Scientist: The target is transposon Tn1000 resolvase: MAIYGYSRVSTSNQDYKTQIQKLEKAGAEKIFSEKYTGIKKEGRKELEELLSIVKPGDKVLVTKIDRLARSIVDLNSIISSLNNSGVTITFLDNALTFEPNKSDSMQTLMMNMLGSLRNSKEI

The starting design is a 63-residue minibinder: DDDDEDEERQQIIALMAIIAAKNYLKSRDEEALKMFIEYYEQLNPEQRKIAIRFIREYIEENQ

In silico complex, binder last:
Amino acid sequence: MAIYGYSRVSTSNQDYKTQIQKLEKAGAEKIFSEKYTGIKKEGRKELEELLSIVKPGDKVLVTKIDRLARSIVDLNSIISSLNNSGVTITFLDNALTFEPNKSDSMQTLMMNMLGSLRNSKEI
Amino acid sequence: DDDDEDEERQQIIALMAIIAAKNYLKSRDEEALKMFIEYYEQLNPEQRKIAIRFIREYIEENQ
């Protein structure tokens, strides 16, 4: 079992230090760090590498949802990919954990929010 | 485009606000309340209404 961290850094070095300290304190053994440069639709090479090496029973730690996901659709996709690989993901500050093979009321909330937002645009 | 990315970012912030509110209601953790206020202040009026609706539904379901 390996415990990985993922961080995504804006231009603020303090935010990066805070993320790293939290991830290390929570037990992250290796941290994949993405640099956000403001370029639209830039790739996520560090996230892709993390997703390529995880194995069943591993854990991924992230400080906050917005340090990982660009949208609710994106968030749900990443969680599903990790859970289908047998990997648990925890968002430390949000106090949220998604375990493989368990239904989660938070994923239901996310789907309901997506449905609500689509209906709002149609009105 | 930039408007679509701003809307998607607003949706993520709304989700985090709802989660923070739910955490506060469960545990009365003042840090969760502080997080809710921080996220809620970043929301436009439309997303504030959506966040409040989901929080109200949570309260009603857990009475």

Where do they meet?

Colleague: All structures and binding outcomes here are predicted rather than measured. Binder helix 1 lays I12, L15, M16, I18 and I19 across a largely hydrophobic target surface that includes I65, I72, M106, M110 and M113. Helix 2 touches target D93 through M35, while helix 3 sets E46, R53 and F54 along the target helix running through L109 and S120.

Scientist: What does R9P+N23D do to the binder?

Colleague: It is predicted to diminish binding sharply, so the starting design remains the incumbent. Binder N23 hydrogen-bonds to the backbone of target N94, and aspartate loses that link. Position 9 only grazes target R70 either way, but proline may disturb helix 1. Either substitution could be responsible.

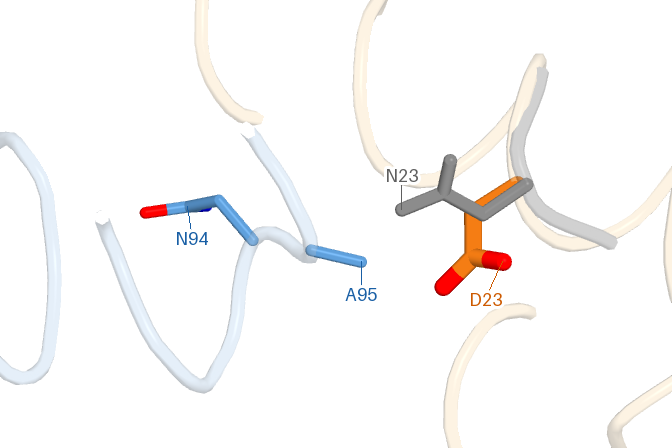
N23D near target N94 and A95, with the old side chain gray, the new one orange and target residues blue. Dashes in these pictures mark polar contacts in a single prediction; the description keeps to bonds found in a majority of the models.

Scientist: And D2Q+F54L?

Colleague: Predicted binding is about the same, and neither is kept. Binder position 2 gives up its salt bridge to target K40. In helix 3, the smaller leucine still reaches target L109 and M113 but loses N112 and S116. Binder I18 gains contact with L109, perhaps compensating.

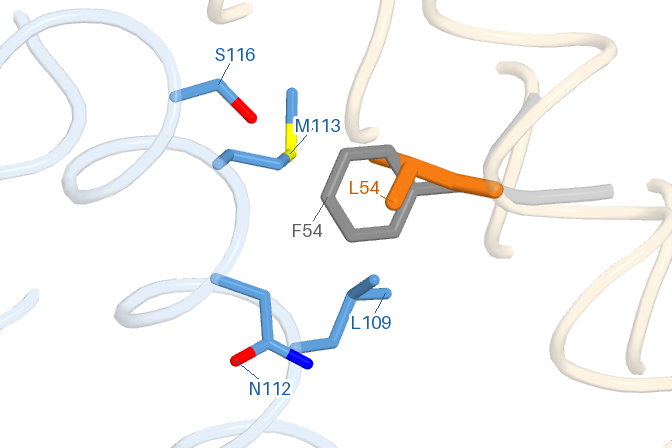
F54L beside target L109, N112, M113 and S116.

Scientist: How about D2R+E8Y?

Colleague: That mutant is expected to hurt badly. Binder E8 originally rests against target S71, and D2 pairs with target K40. The mutant cannot be placed reliably on the target, so there are no new contacts to explain the loss.

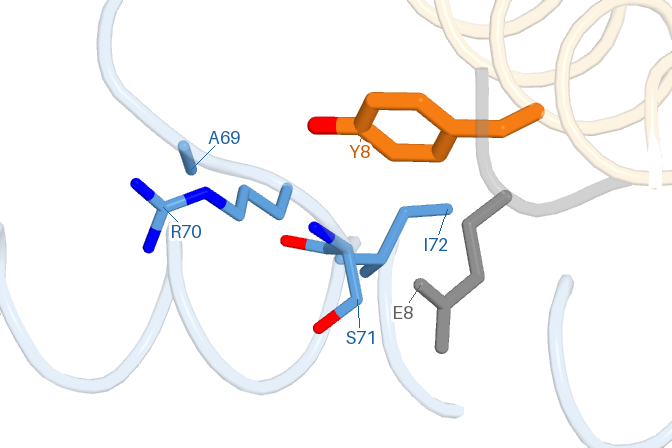
E8Y with target A69, R70, S71 and I72.

Scientist: What happens with R9K+Q11E?

Colleague: It is predicted to boost binding and becomes the incumbent. In helix 1, Q11 lies against target I72 and L117. Glutamate preserves those contacts, adds L114 and forms a salt bridge with target R118. Binder Q47 and I50 also settle against that target helix. Since K9 has no lasting contact, the new charge pair is the likelier cause, though the substitutions come together.

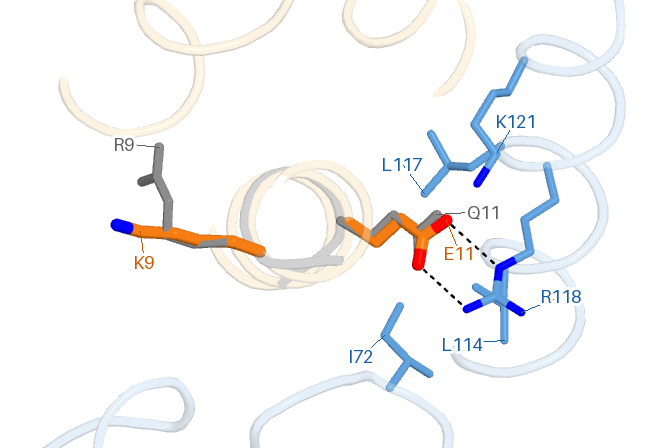
Q11E and R9K with target I72, L114, L117, R118 and K121.

Scientist: And D2H+E46H on top of that?

Colleague: Predicted binding is stronger, and both carry forward. In helix 3, E46 only brushes target S120, whereas histidine hydrogen-bonds to the backbone of target L117. Its ring can donate a hydrogen bond, which a charged glutamate cannot, and that may explain the gain. Binder H2 stays free of the target, and E7 loses its salt bridge to target K121.

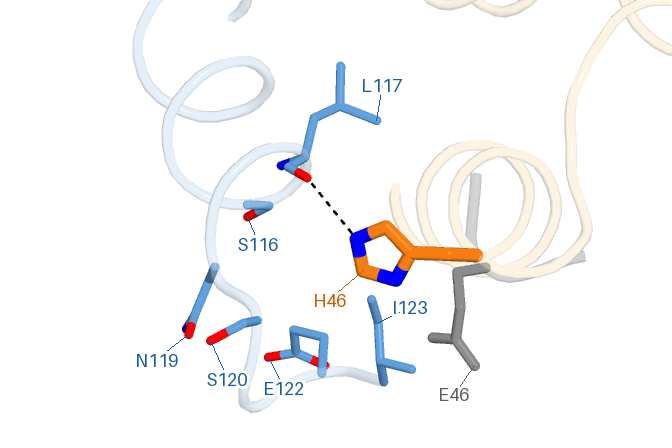
E46H among target S116, L117, N119 and S120.

Scientist: What about E7V+I19L?

Colleague: The pair is predicted to be harmless but is not adopted. Binder E7 hardly reaches target R118, so valine has little to lose. Further along helix 1, leucine at 19 keeps target M106 and trades N94 for L96, suggesting room for a differently shaped hydrophobic side chain.

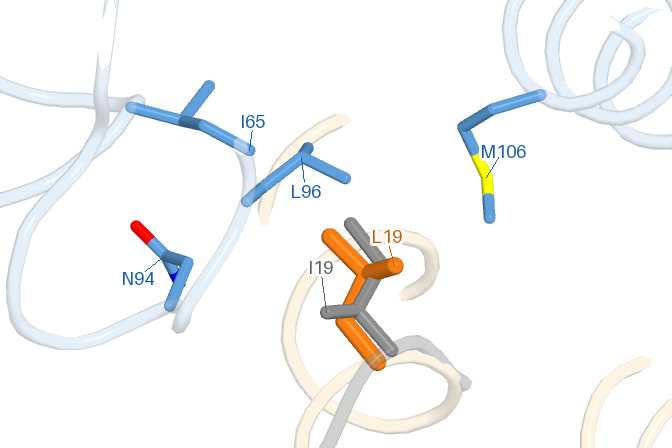
I19L near target I65, N94, L96 and M106.

Scientist: How does E11V+M35S fare?

Colleague: Predicted binding is much weaker. Valine at 11 retains the hydrophobic contacts with target I72, L114 and L117 but cannot pair with R118. In helix 2, the short serine loses methionine's contact with target D93. Binder H46's backbone hydrogen bond also disappears, so several losses may contribute.

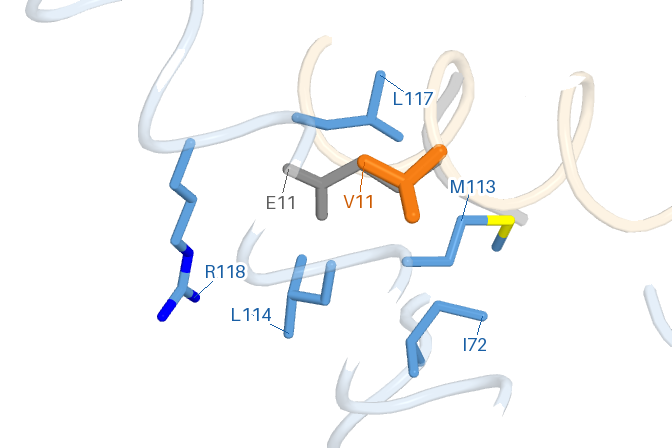
E11V with target I72, M113, L114, L117 and R118.

Scientist: And H2Q+E7H?

Colleague: It is expected to make little difference, and the incumbent stays. Neither histidine nor glutamine at binder position 2 engages the target, and H7 skims target R118 just as glutamate does. Both positions appear peripheral in this design.

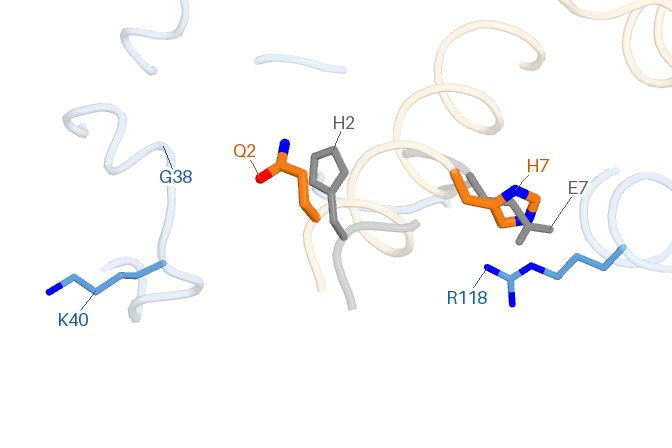
E7H and H2Q with target G38, K40 and R118.

Scientist: What does E11A+R53L do?

Colleague: It is predicted to be very harmful. Alanine at 11 reaches only target I72, giving up L114, L117 and the R118 salt bridge. In helix 3, leucine cannot replace R53's hydrogen bond to target S116. Binder H46 and Q47 lose their links to L117 too, so both helices seem to loosen their hold.

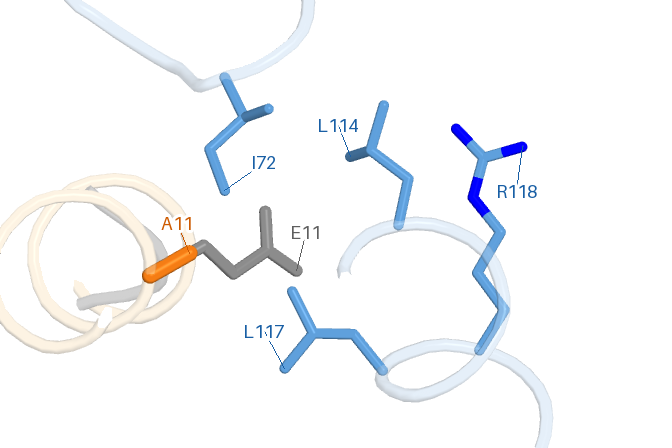
E11A beside target I72, L114, L117 and R118.

Scientist: How about E8T+H46F?

Colleague: That is expected to hurt. Threonine at 8 stays against target S71 and adds a hydrogen bond to the backbone of R70. Phenylalanine at 46 touches target L117 but lacks histidine's hydrogen bond. Losing that bond plausibly outweighs threonine's new one, although this mutant does not separate the effects.

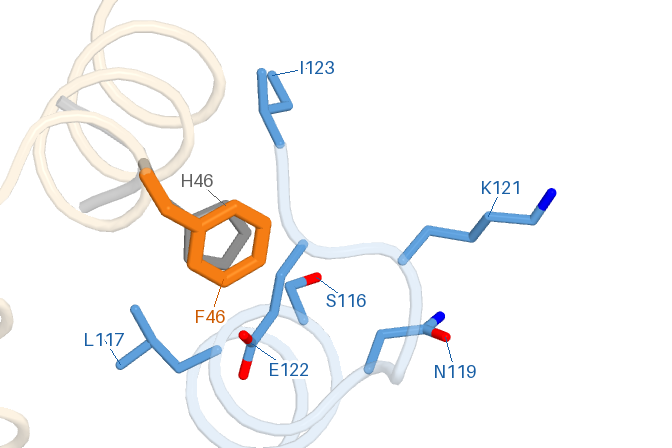
H46F near target S116, L117, N119 and K121.

Scientist: And E11Q+H46E?

Colleague: Restoring these two starting residues is predicted to diminish binding. Glutamine keeps target I72 and L117 but loses L114 and the R118 salt bridge, while E46 exchanges the bond to L117's backbone for a glancing contact with S120. With binder H2 and K9 still present, this supports position 11, position 46 or both as a source of the earlier gains.

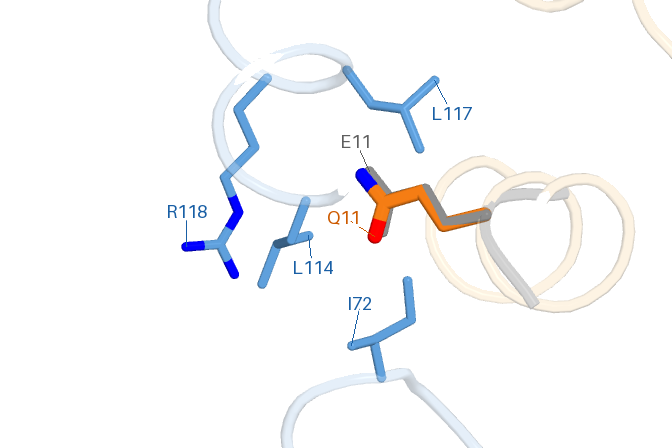
E11Q with target I72, L114, L117 and R118.

Scientist: What about E11Q+I19E?

Colleague: Predicted binding is far weaker, and no dependable arrangement of the complex emerges. Glutamine removes the charge that pairs with target R118. Binder I19 normally sits against target N94 and M106, where burying a carboxylate could be costly, but that is inferred from the incumbent's contacts alone.

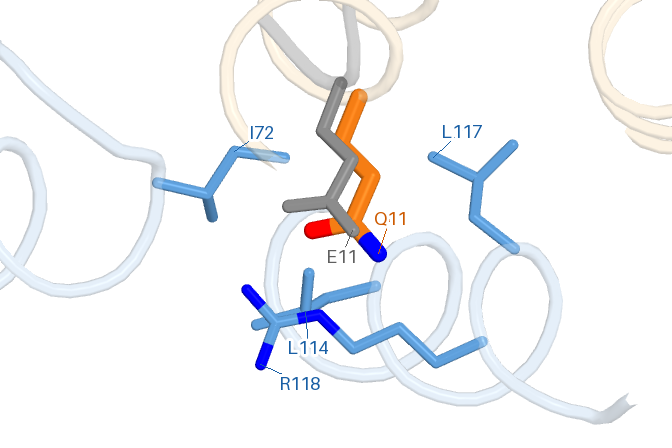
E11Q laid onto the earlier design's pose, with target I72, L114, L117 and R118.

Scientist: How does H2P+M16Q do?

Colleague: It is predicted to be harmless, leaving the incumbent in place. Binder position 2 remains off the interface. Glutamine at 16 preserves methionine's contacts with target I65 and D66 and adds hydrogen bonds to D66 and N94. Those bonds may merely repay the cost of taking a polar amide out of water.

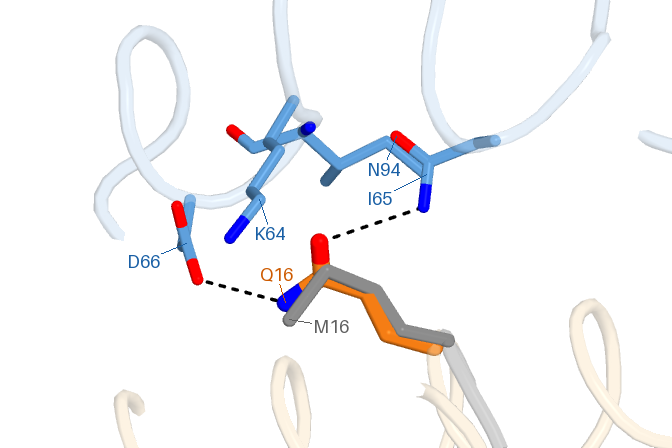
M16Q among target K64, I65, D66 and N94.

Scientist: And I50F+R53K?

Colleague: This mutant is predicted to be harmful. Binder I50 lies against target S116 and L117, and phenylalanine extends to M113 as well. Lysine, however, loses R53's hydrogen bond to S116, and binder H46 and Q47 lose their links to L117. The larger ring may displace helix 3, or lysine may lack arginine's reach.

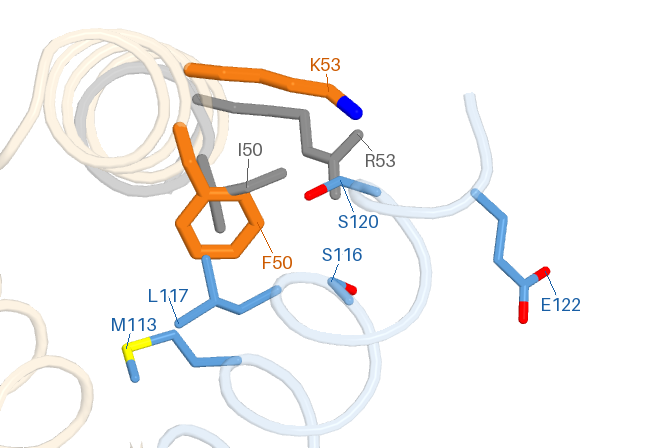
I50F and R53K with target M113, S116, L117 and S120.

Scientist: What happens with A32F+I50V?

Colleague: It is expected to help, and it becomes the incumbent. In helix 2, phenylalanine reaches target A95, where alanine makes no lasting contact. Valine at 50 keeps target S116 and L117 with less bulk, and binder H46 gains a hydrogen bond to S116's backbone, though I19 loses target M106. The added ring, a closer fit of helix 3 or both could account for the gain.

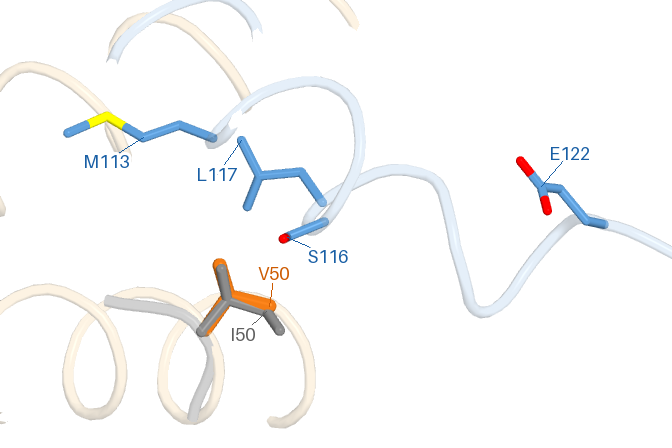
I50V beside target M113, S116, L117 and E122.

Scientist: How about I19K+Q47I?

Colleague: It is predicted to diminish binding greatly. In the incumbent, binder I19 touches target N94 and Q47 touches target L117. The mutant's placement is too uncertain to give contacts. As with I19E, a charge at 19 is a suspect, but each comes with a second substitution.

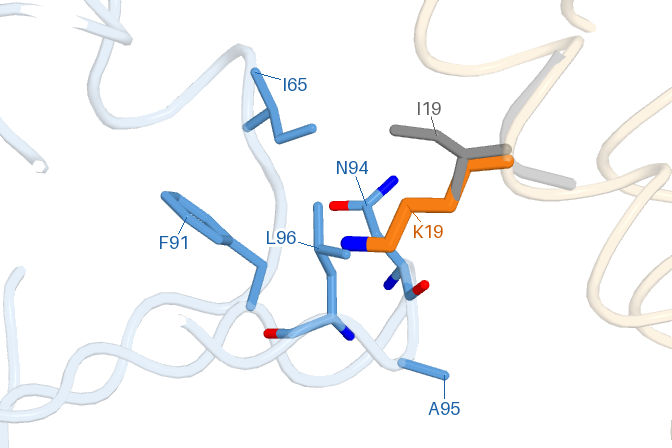
I19K laid onto the earlier design's pose, with target I65, F91, N94, A95 and L96.

Scientist: Which design comes out best?

Colleague: The one carrying D2H+R9K+Q11E+A32F+E46H+I50V: DHDDEDEEKQEIIALMAIIAAKNYLKSRDEEFLKMFIEYYEQLNPHQRKVAIRFIREYIEENQ

Its predicted binding is much stronger than the starting design's, and its interface is modelled with confidence.

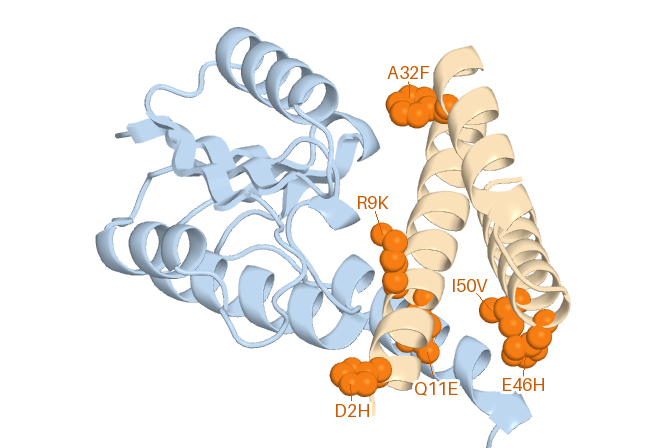
The whole final complex, with the target pale blue, the binder pale orange and side chains that differ from the start as orange spheres.

Scientist: So what does this target want from a binder?

Colleague: The predictions favor a hydrophobic center with well-placed polar contacts around it. Binder I12, L15 and I18 cover target I65, I72, M110 and M113, with F54 alongside on L109 and M113. Leucine appears acceptable at 19 and 54, as does glutamine at 16, while an aromatic at 32 can extend the interface to target A95.

Around that center, they favor glutamate at binder position 11 to pair with target R118, histidine at 46 to bond with the backbone of target S116 and L117, and a compact hydrophobic residue at 50. They also favor keeping binder N23, M35 and R53, which meet target N94, D93 and S116 respectively.

The choices to avoid appear to be a charge at 19, a neutral residue at 11, a bulky ring at 46 or 50, proline at 9 and the D2R+E8Y combination. Because every mutant pairs two substitutions, these preferences at single positions remain inferences.